# Mutating a nanobody against a bacterial nucleotidyltransferase domain-containing protein

The target is a nucleotidyltransferase domain-containing protein from bacteria.

Target sequence: MLTQSDRQTVAEFTRRLKRTISVRDVRVFGSRARGNAAPDSGLDVFVVLESCTPELRQRINDIAWEVGFEDDKIISPLVATVDQLERGPFSASPLLLAIEQEGVRL

Starting nanobody, numbered sequentially rather than by an antibody scheme: EVQLVESGGGLVQPGGSLTLSCAASGFTFTSYKMAWYRQAPGKKRELVAGIFRNGNTFYMDSVKGRFTISRDNAKNSVYLQMNSLRAEDTAVYYCAANKKLSPDKRESIAYWGQGTLVTVSS

All structures and binding outcomes here are computed predictions, not measurements.

## Round 1: p.Arg106Gln

The binder's Arg106, in CDR3, forms salt bridges with target Glu12, Glu70 and Asp71, rests against Gln8 and lies near the like-charged Arg16. The bottom line on p.Arg106Gln is far poorer predicted binding. The variant cannot be placed reliably on the target, probably because neutral glutamine cannot replace a positive charge among three acids.

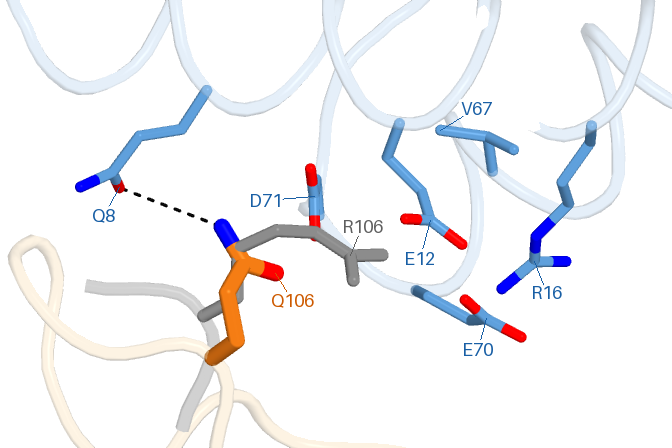
The p.Arg106Gln site, with the old side chain gray, the new one orange, and target residues including Glu12, Glu70 and Asp71 blue. These views use one predicted model apiece and draw its polar contacts as dashes; a bond that most other predictions lack is treated as absent in the text.

## Round 2: p.Pro103Ser and p.Arg106Thr

Binder Arg106 changes again, alongside CDR3's Pro103, whose backbone hydrogen-bonds to target Ser5. This variant is predicted to associate far less readily than the running best, still the starting design. No dependable complex emerges. Lost salt bridges are again a plausible cause, although serine may contribute.

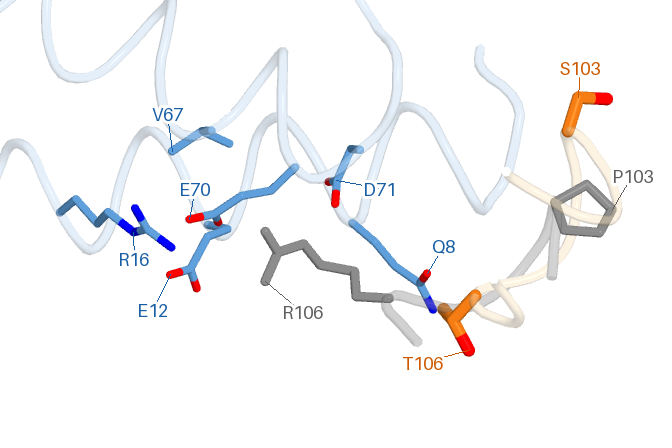
The p.Arg106Thr and p.Pro103Ser mutations, with target Gln8, Glu12, Glu70 and Asp71.

## Round 3: p.Met34Phe and p.Ala35Leu

In the binder's CDR1, Met34 grazes target Phe69 and Ala35 packs against it. The double mutant is expected to bind far less tightly than the running best. Its position on the target is uncertain. Either larger side chain could crowd Phe69 or disturb the nanobody's own packing.

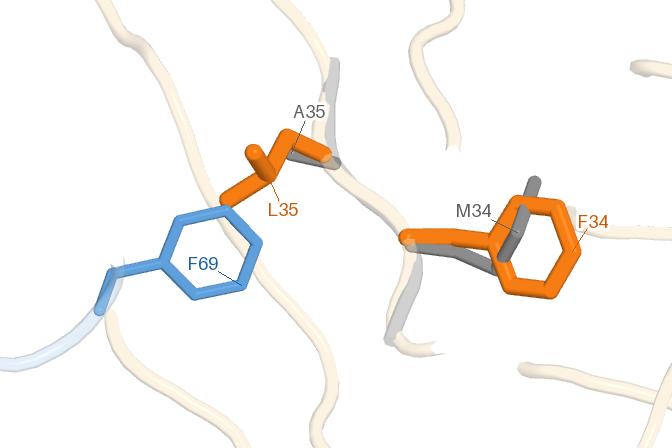
The p.Met34Phe and p.Ala35Leu variant laid onto the earlier design's pose, beside target Phe69.

## Round 4: p.Asn98Ile

Binder Asn98, in CDR3, only brushes target Glu70. With p.Asn98Ile, predicted binding improves, and this variant becomes the running best. Isoleucine just reaches target Phe69, while binder Arg106 leaves target Gln8. A nonpolar side chain may suit the ring's surroundings, but such light contact explains little.

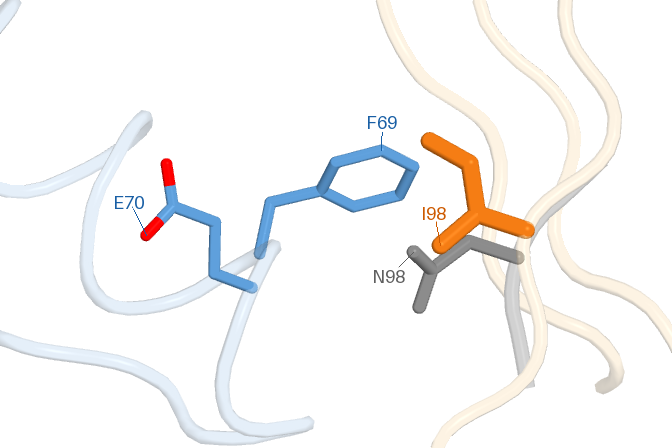
The p.Asn98Ile site, with target Phe69 and Glu70.

## Round 5: p.Phe52Met and p.Arg53Phe

In the binder's CDR2, Phe52 lies against target Phe69, Asp72 and Ile74, while neighboring Arg53 makes no lasting contact. The pair's net result is much poorer predicted binding. Met52 loses target Ile74, and Phe53 finds no steady partner. A flexible chain may fill this space less well than a ring, though the two mutations' effects cannot be separated.

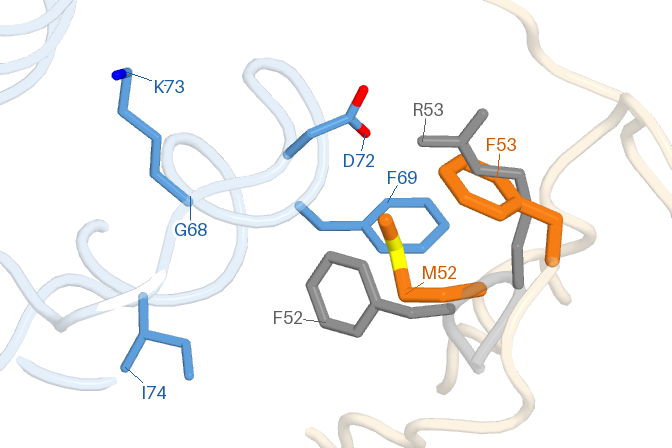
The p.Phe52Met and p.Arg53Phe mutations, with target Phe69, Asp72 and Ile74.

## Round 6: p.Phe58Gly and p.Asp104Leu

The binder's Phe58, in CDR2, packs against target Trp65 and Phe69, and its Asp104, in CDR3, skims target Gln8. The variant is predicted to associate more readily than the running best, so both mutations carry forward.

Gly58 hardly reaches Trp65, but the binder's framework Leu47 now meets both target rings, perhaps compensating. Leu104 makes a backbone hydrogen bond to Gln8. This round alone cannot credit either mutation.

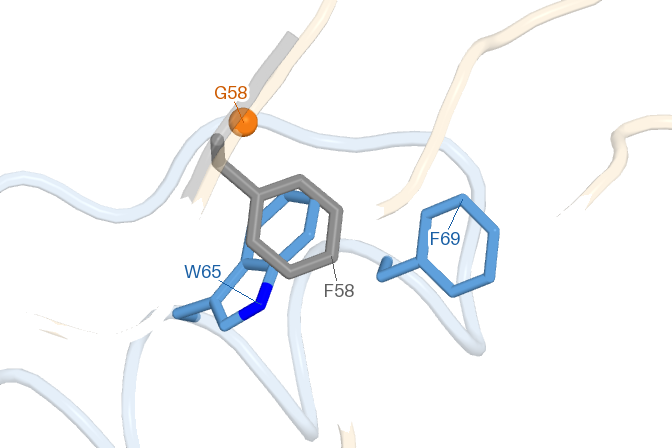
The p.Phe58Gly site, with target Trp65 and Phe69.

## Round 7: p.Phe52Val and p.Leu104Asn

Binder Phe52 now touches target Phe69 and Asp72, and binder Leu104 holds its backbone bond to target Gln8. This variant is expected to bind far less tightly than the running best. Val52 keeps only Phe69, and Asn104 merely grazes target Ser5 and Gln8. Reduced packing, the lost hydrogen bond or both could be responsible.

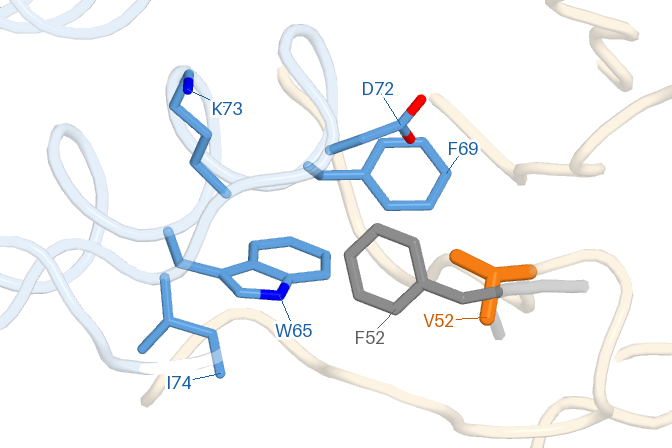
The p.Phe52Val site, with target Trp65, Phe69, Asp72 and Ile74.

## Round 8: p.Ala35Met and p.Arg106Glu

Binder Ala35 sits against target Phe69, while binder Arg106 bridges the target's three acids. With these mutations, predicted binding weakens sharply. No reliable arrangement is found. Glutamate would probably repel the acids and methionine may crowd Phe69, in keeping with the earlier rounds at both positions.

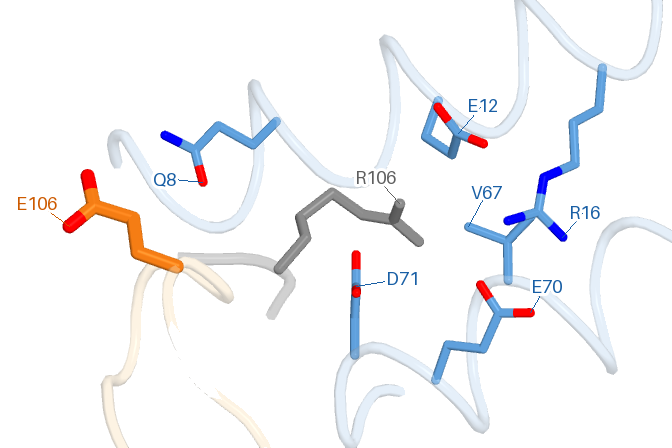
The p.Arg106Glu site laid onto the earlier design's pose, with target Glu12, Arg16, Glu70 and Asp71.

## Round 9: p.Phe52Met and p.Gly58Met

Binder Phe52 contacts target Phe69 and Asp72, whereas binder Gly58 scarcely meets target Trp65. The bottom line on two methionines is far poorer predicted binding. Met58 reaches both Trp65 and Phe69, but Met52 loses Asp72. Every variant so far without a ring at 52 fares badly, suggesting that the ring matters, although each carries a second mutation.

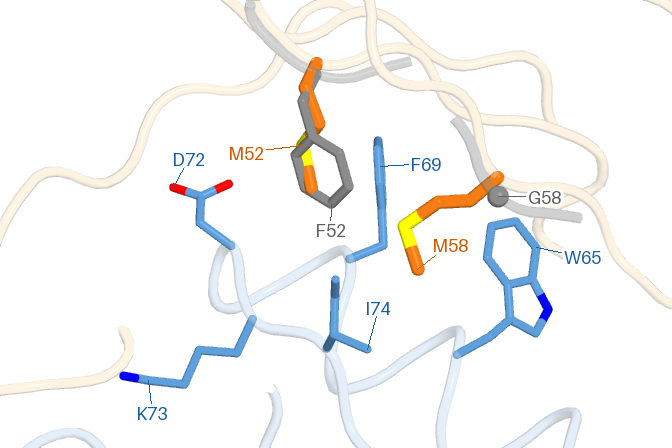
The p.Phe52Met and p.Gly58Met mutations, with target Trp65, Phe69 and Asp72.

## Round 10: p.Lys100Asn

Binder Lys100, in CDR3, rests against target Asp71 and Asp72. The variant is predicted to associate about as readily as the running best, which keeps lysine. Asn100 hydrogen-bonds to target Asp72 and the backbone of Glu70. These bonds may offset the lost packing, so a positive charge seems dispensable here.

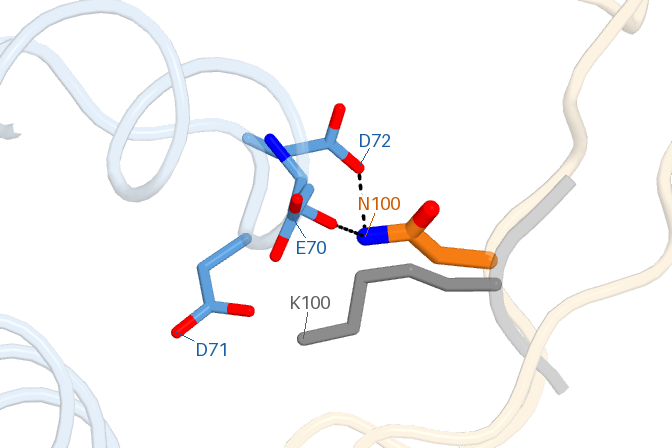
The p.Lys100Asn site, with target Glu70, Asp71 and Asp72.

## Round 11: p.Gly58Phe

Binder Gly58, in faint contact with target Trp65, reverts to phenylalanine. This variant is expected to bind less tightly than the running best, so glycine stays. The ring regains target Trp65 and Phe69, but binder Leu47 loses both. The two side chains may compete for one surface, a reminder that a new contact can cost an existing one.

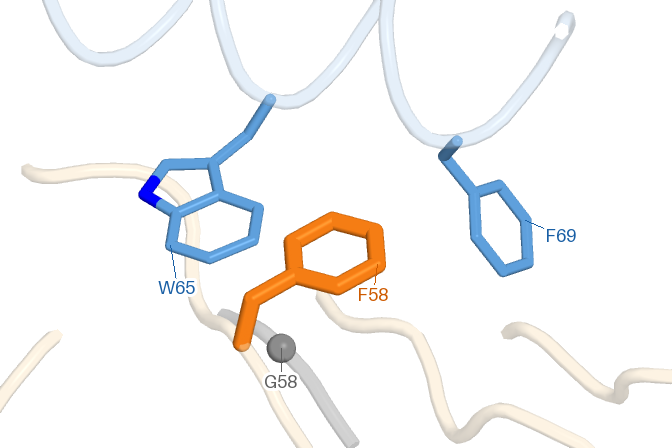
The p.Gly58Phe site, with target Trp65 and Phe69.

## Round 12: p.Phe52Tyr

Binder Phe52, lying against target Phe69 and Asp72, gains a hydroxyl group. With p.Phe52Tyr, predicted binding holds steady, and the running best is unchanged. Tyrosine keeps both contacts, which suggests that the ring does the work and the hydroxyl adds little.

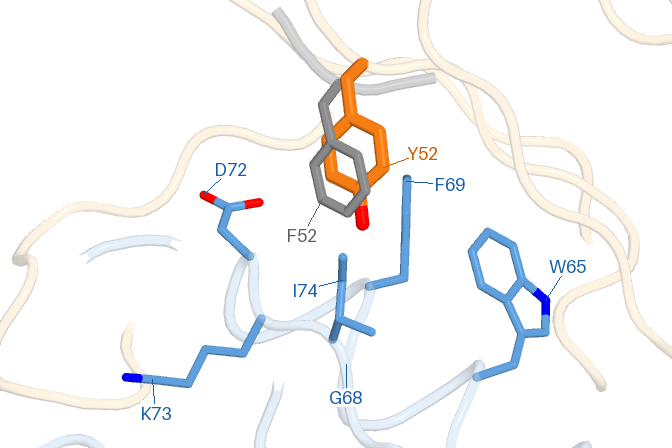
The p.Phe52Tyr site, with target Trp65, Phe69, Asp72 and Ile74.

## Round 13: p.Asn56Ile and p.Gly58Phe

In the binder's CDR2, Asn56 has no stable target contact and Gly58 only skims target Trp65. The net result is improved predicted binding, and both mutations enter the running best.

Ile56 lightly touches target Ile74, Phe58 again takes over the target's rings from Leu47, and binder Met60 regains target Asp62 and Glu66. Only Ile56 distinguishes this variant from that of round 11, so it earns the credit. It may extend the nonpolar patch, though its direct contact is slight.

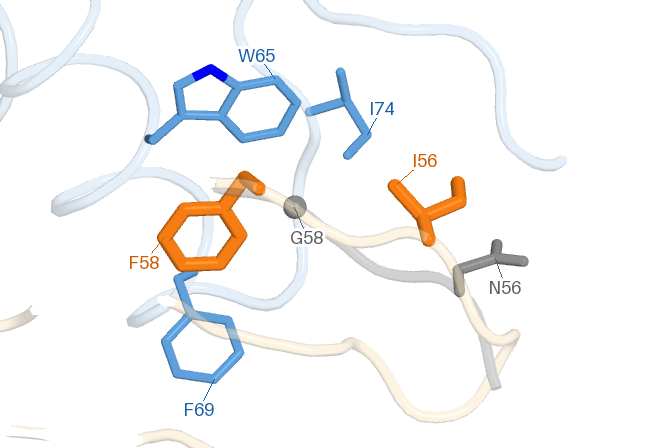
The p.Asn56Ile and p.Gly58Phe mutations, with target Trp65, Phe69 and Ile74.

## Round 14: p.Phe58Ile and p.Pro103Asn

Binder Phe58 covers target Trp65 and Phe69, and the backbone of binder Pro103 bonds to target Ser5. The variant is predicted to associate far less readily than the running best. Ile58 still touches both rings, while Asn103 loses the hydrogen bond. A poorer fit or a looser CDR3 could matter, but the contacts hardly explain so large a drop.

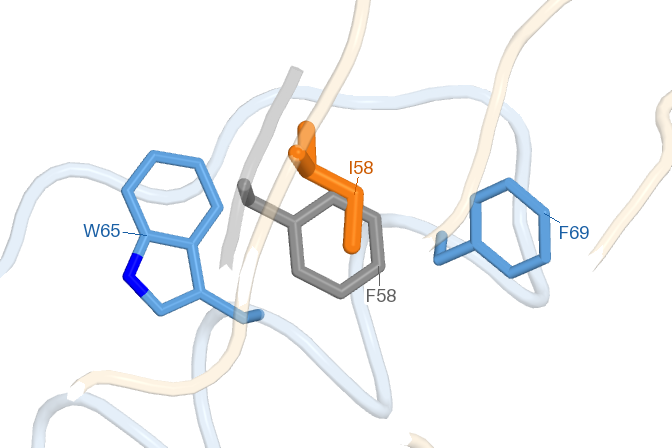
The p.Phe58Ile site, with target Trp65 and Phe69.

## Round 15: p.Pro103Glu

Binder Pro103, with its backbone bond to target Ser5, now changes alone. This variant is expected to bind about as tightly as the running best, which keeps proline. Glu103 only brushes Ser5, while binder Lys100 gains a hydrogen bond to the backbone of target Asp71. Proline thus seems replaceable, which casts suspicion on Ile58 in round 14 without clearing Asn103.

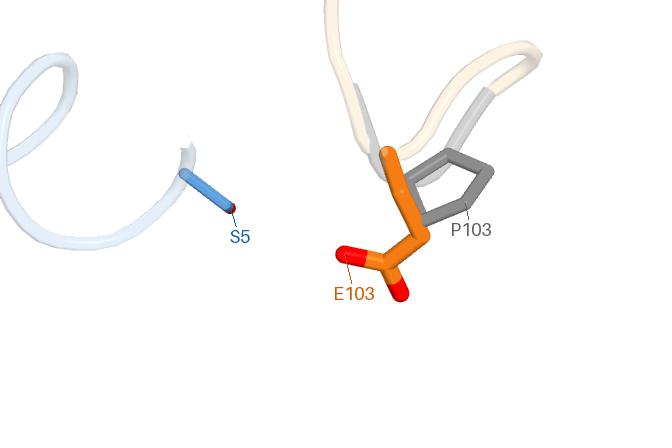
The p.Pro103Glu site, with target Ser5.

## Round 16: p.Phe58Gln and p.Lys105Thr

Binder Phe58 rests on target Trp65 and Phe69, and CDR3's Lys105 grazes target Gln8. With this pair, predicted binding weakens greatly. The binder's new Gln58 touches target Trp65 and Ile74 but loses Phe69, while binder Thr105 still grazes Gln8. A polar amide may suit this aromatic patch poorly, though threonine's share is unknown.

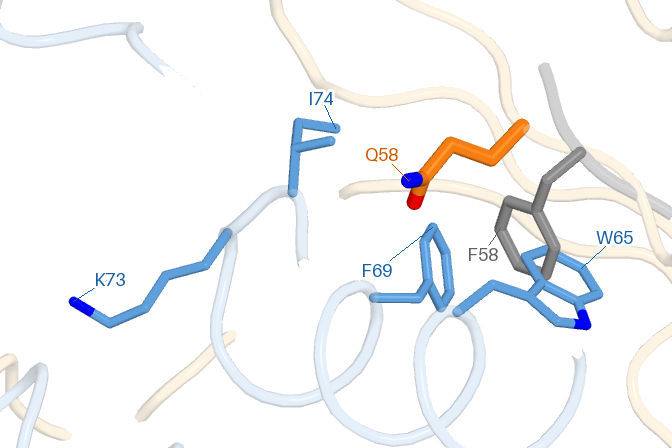
The p.Phe58Gln site, with target Trp65, Phe69 and Ile74.

## The final design

The overall best comes from round 13 and is predicted to bind far better than the start. It carries p.Asn56Ile, p.Asn98Ile and p.Asp104Leu, with phenylalanine restored at 58.

Final sequence: EVQLVESGGGLVQPGGSLTLSCAASGFTFTSYKMAWYRQAPGKKRELVAGIFRNGITFYMDSVKGRFTISRDNAKNSVYLQMNSLRAEDTAVYYCAAIKKLSPLKRESIAYWGQGTLVTVSS

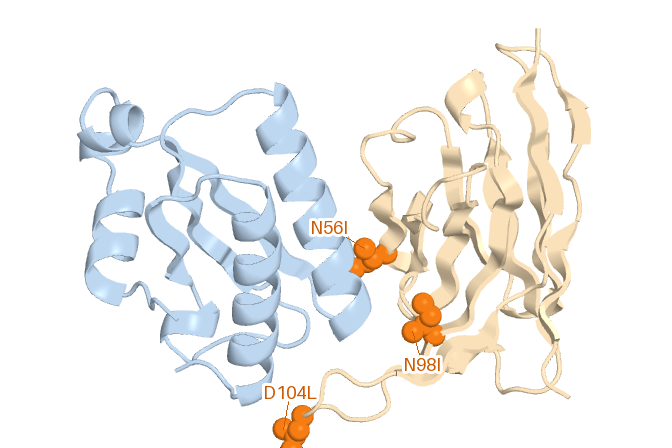
The whole final complex, with the target pale blue, the binder pale orange, and the side chains that differ from the start as orange spheres.

## What this target wants from a binder

The predictions favor nonpolar packing around target Trp65, Phe69 and Ile74. On the binder, that means phenylalanine or tyrosine at 52, isoleucine at 56 and 98, and probably a small residue at 35. Position 58 depends on context: glycine beats phenylalanine alongside Asn56, yet the best design pairs Phe58 with Ile56.

They also favor arginine at binder position 106, facing target Glu12, Glu70 and Asp71. Binder Lys33 forms a salt bridge with target Asp72, and framework Leu47, Met60 and Asp61 add contacts, though none of these four is varied. Binder positions 100 and 103 tolerate asparagine and glutamate respectively, while Leu104's own contribution is unresolved.

The clearest thing to avoid is removing the charge at binder position 106. Added bulk at 34 and 35, loss of the ring at 52, and isoleucine, methionine or glutamine at 58 also accompany much weaker predicted binding, although that evidence comes only from paired mutations.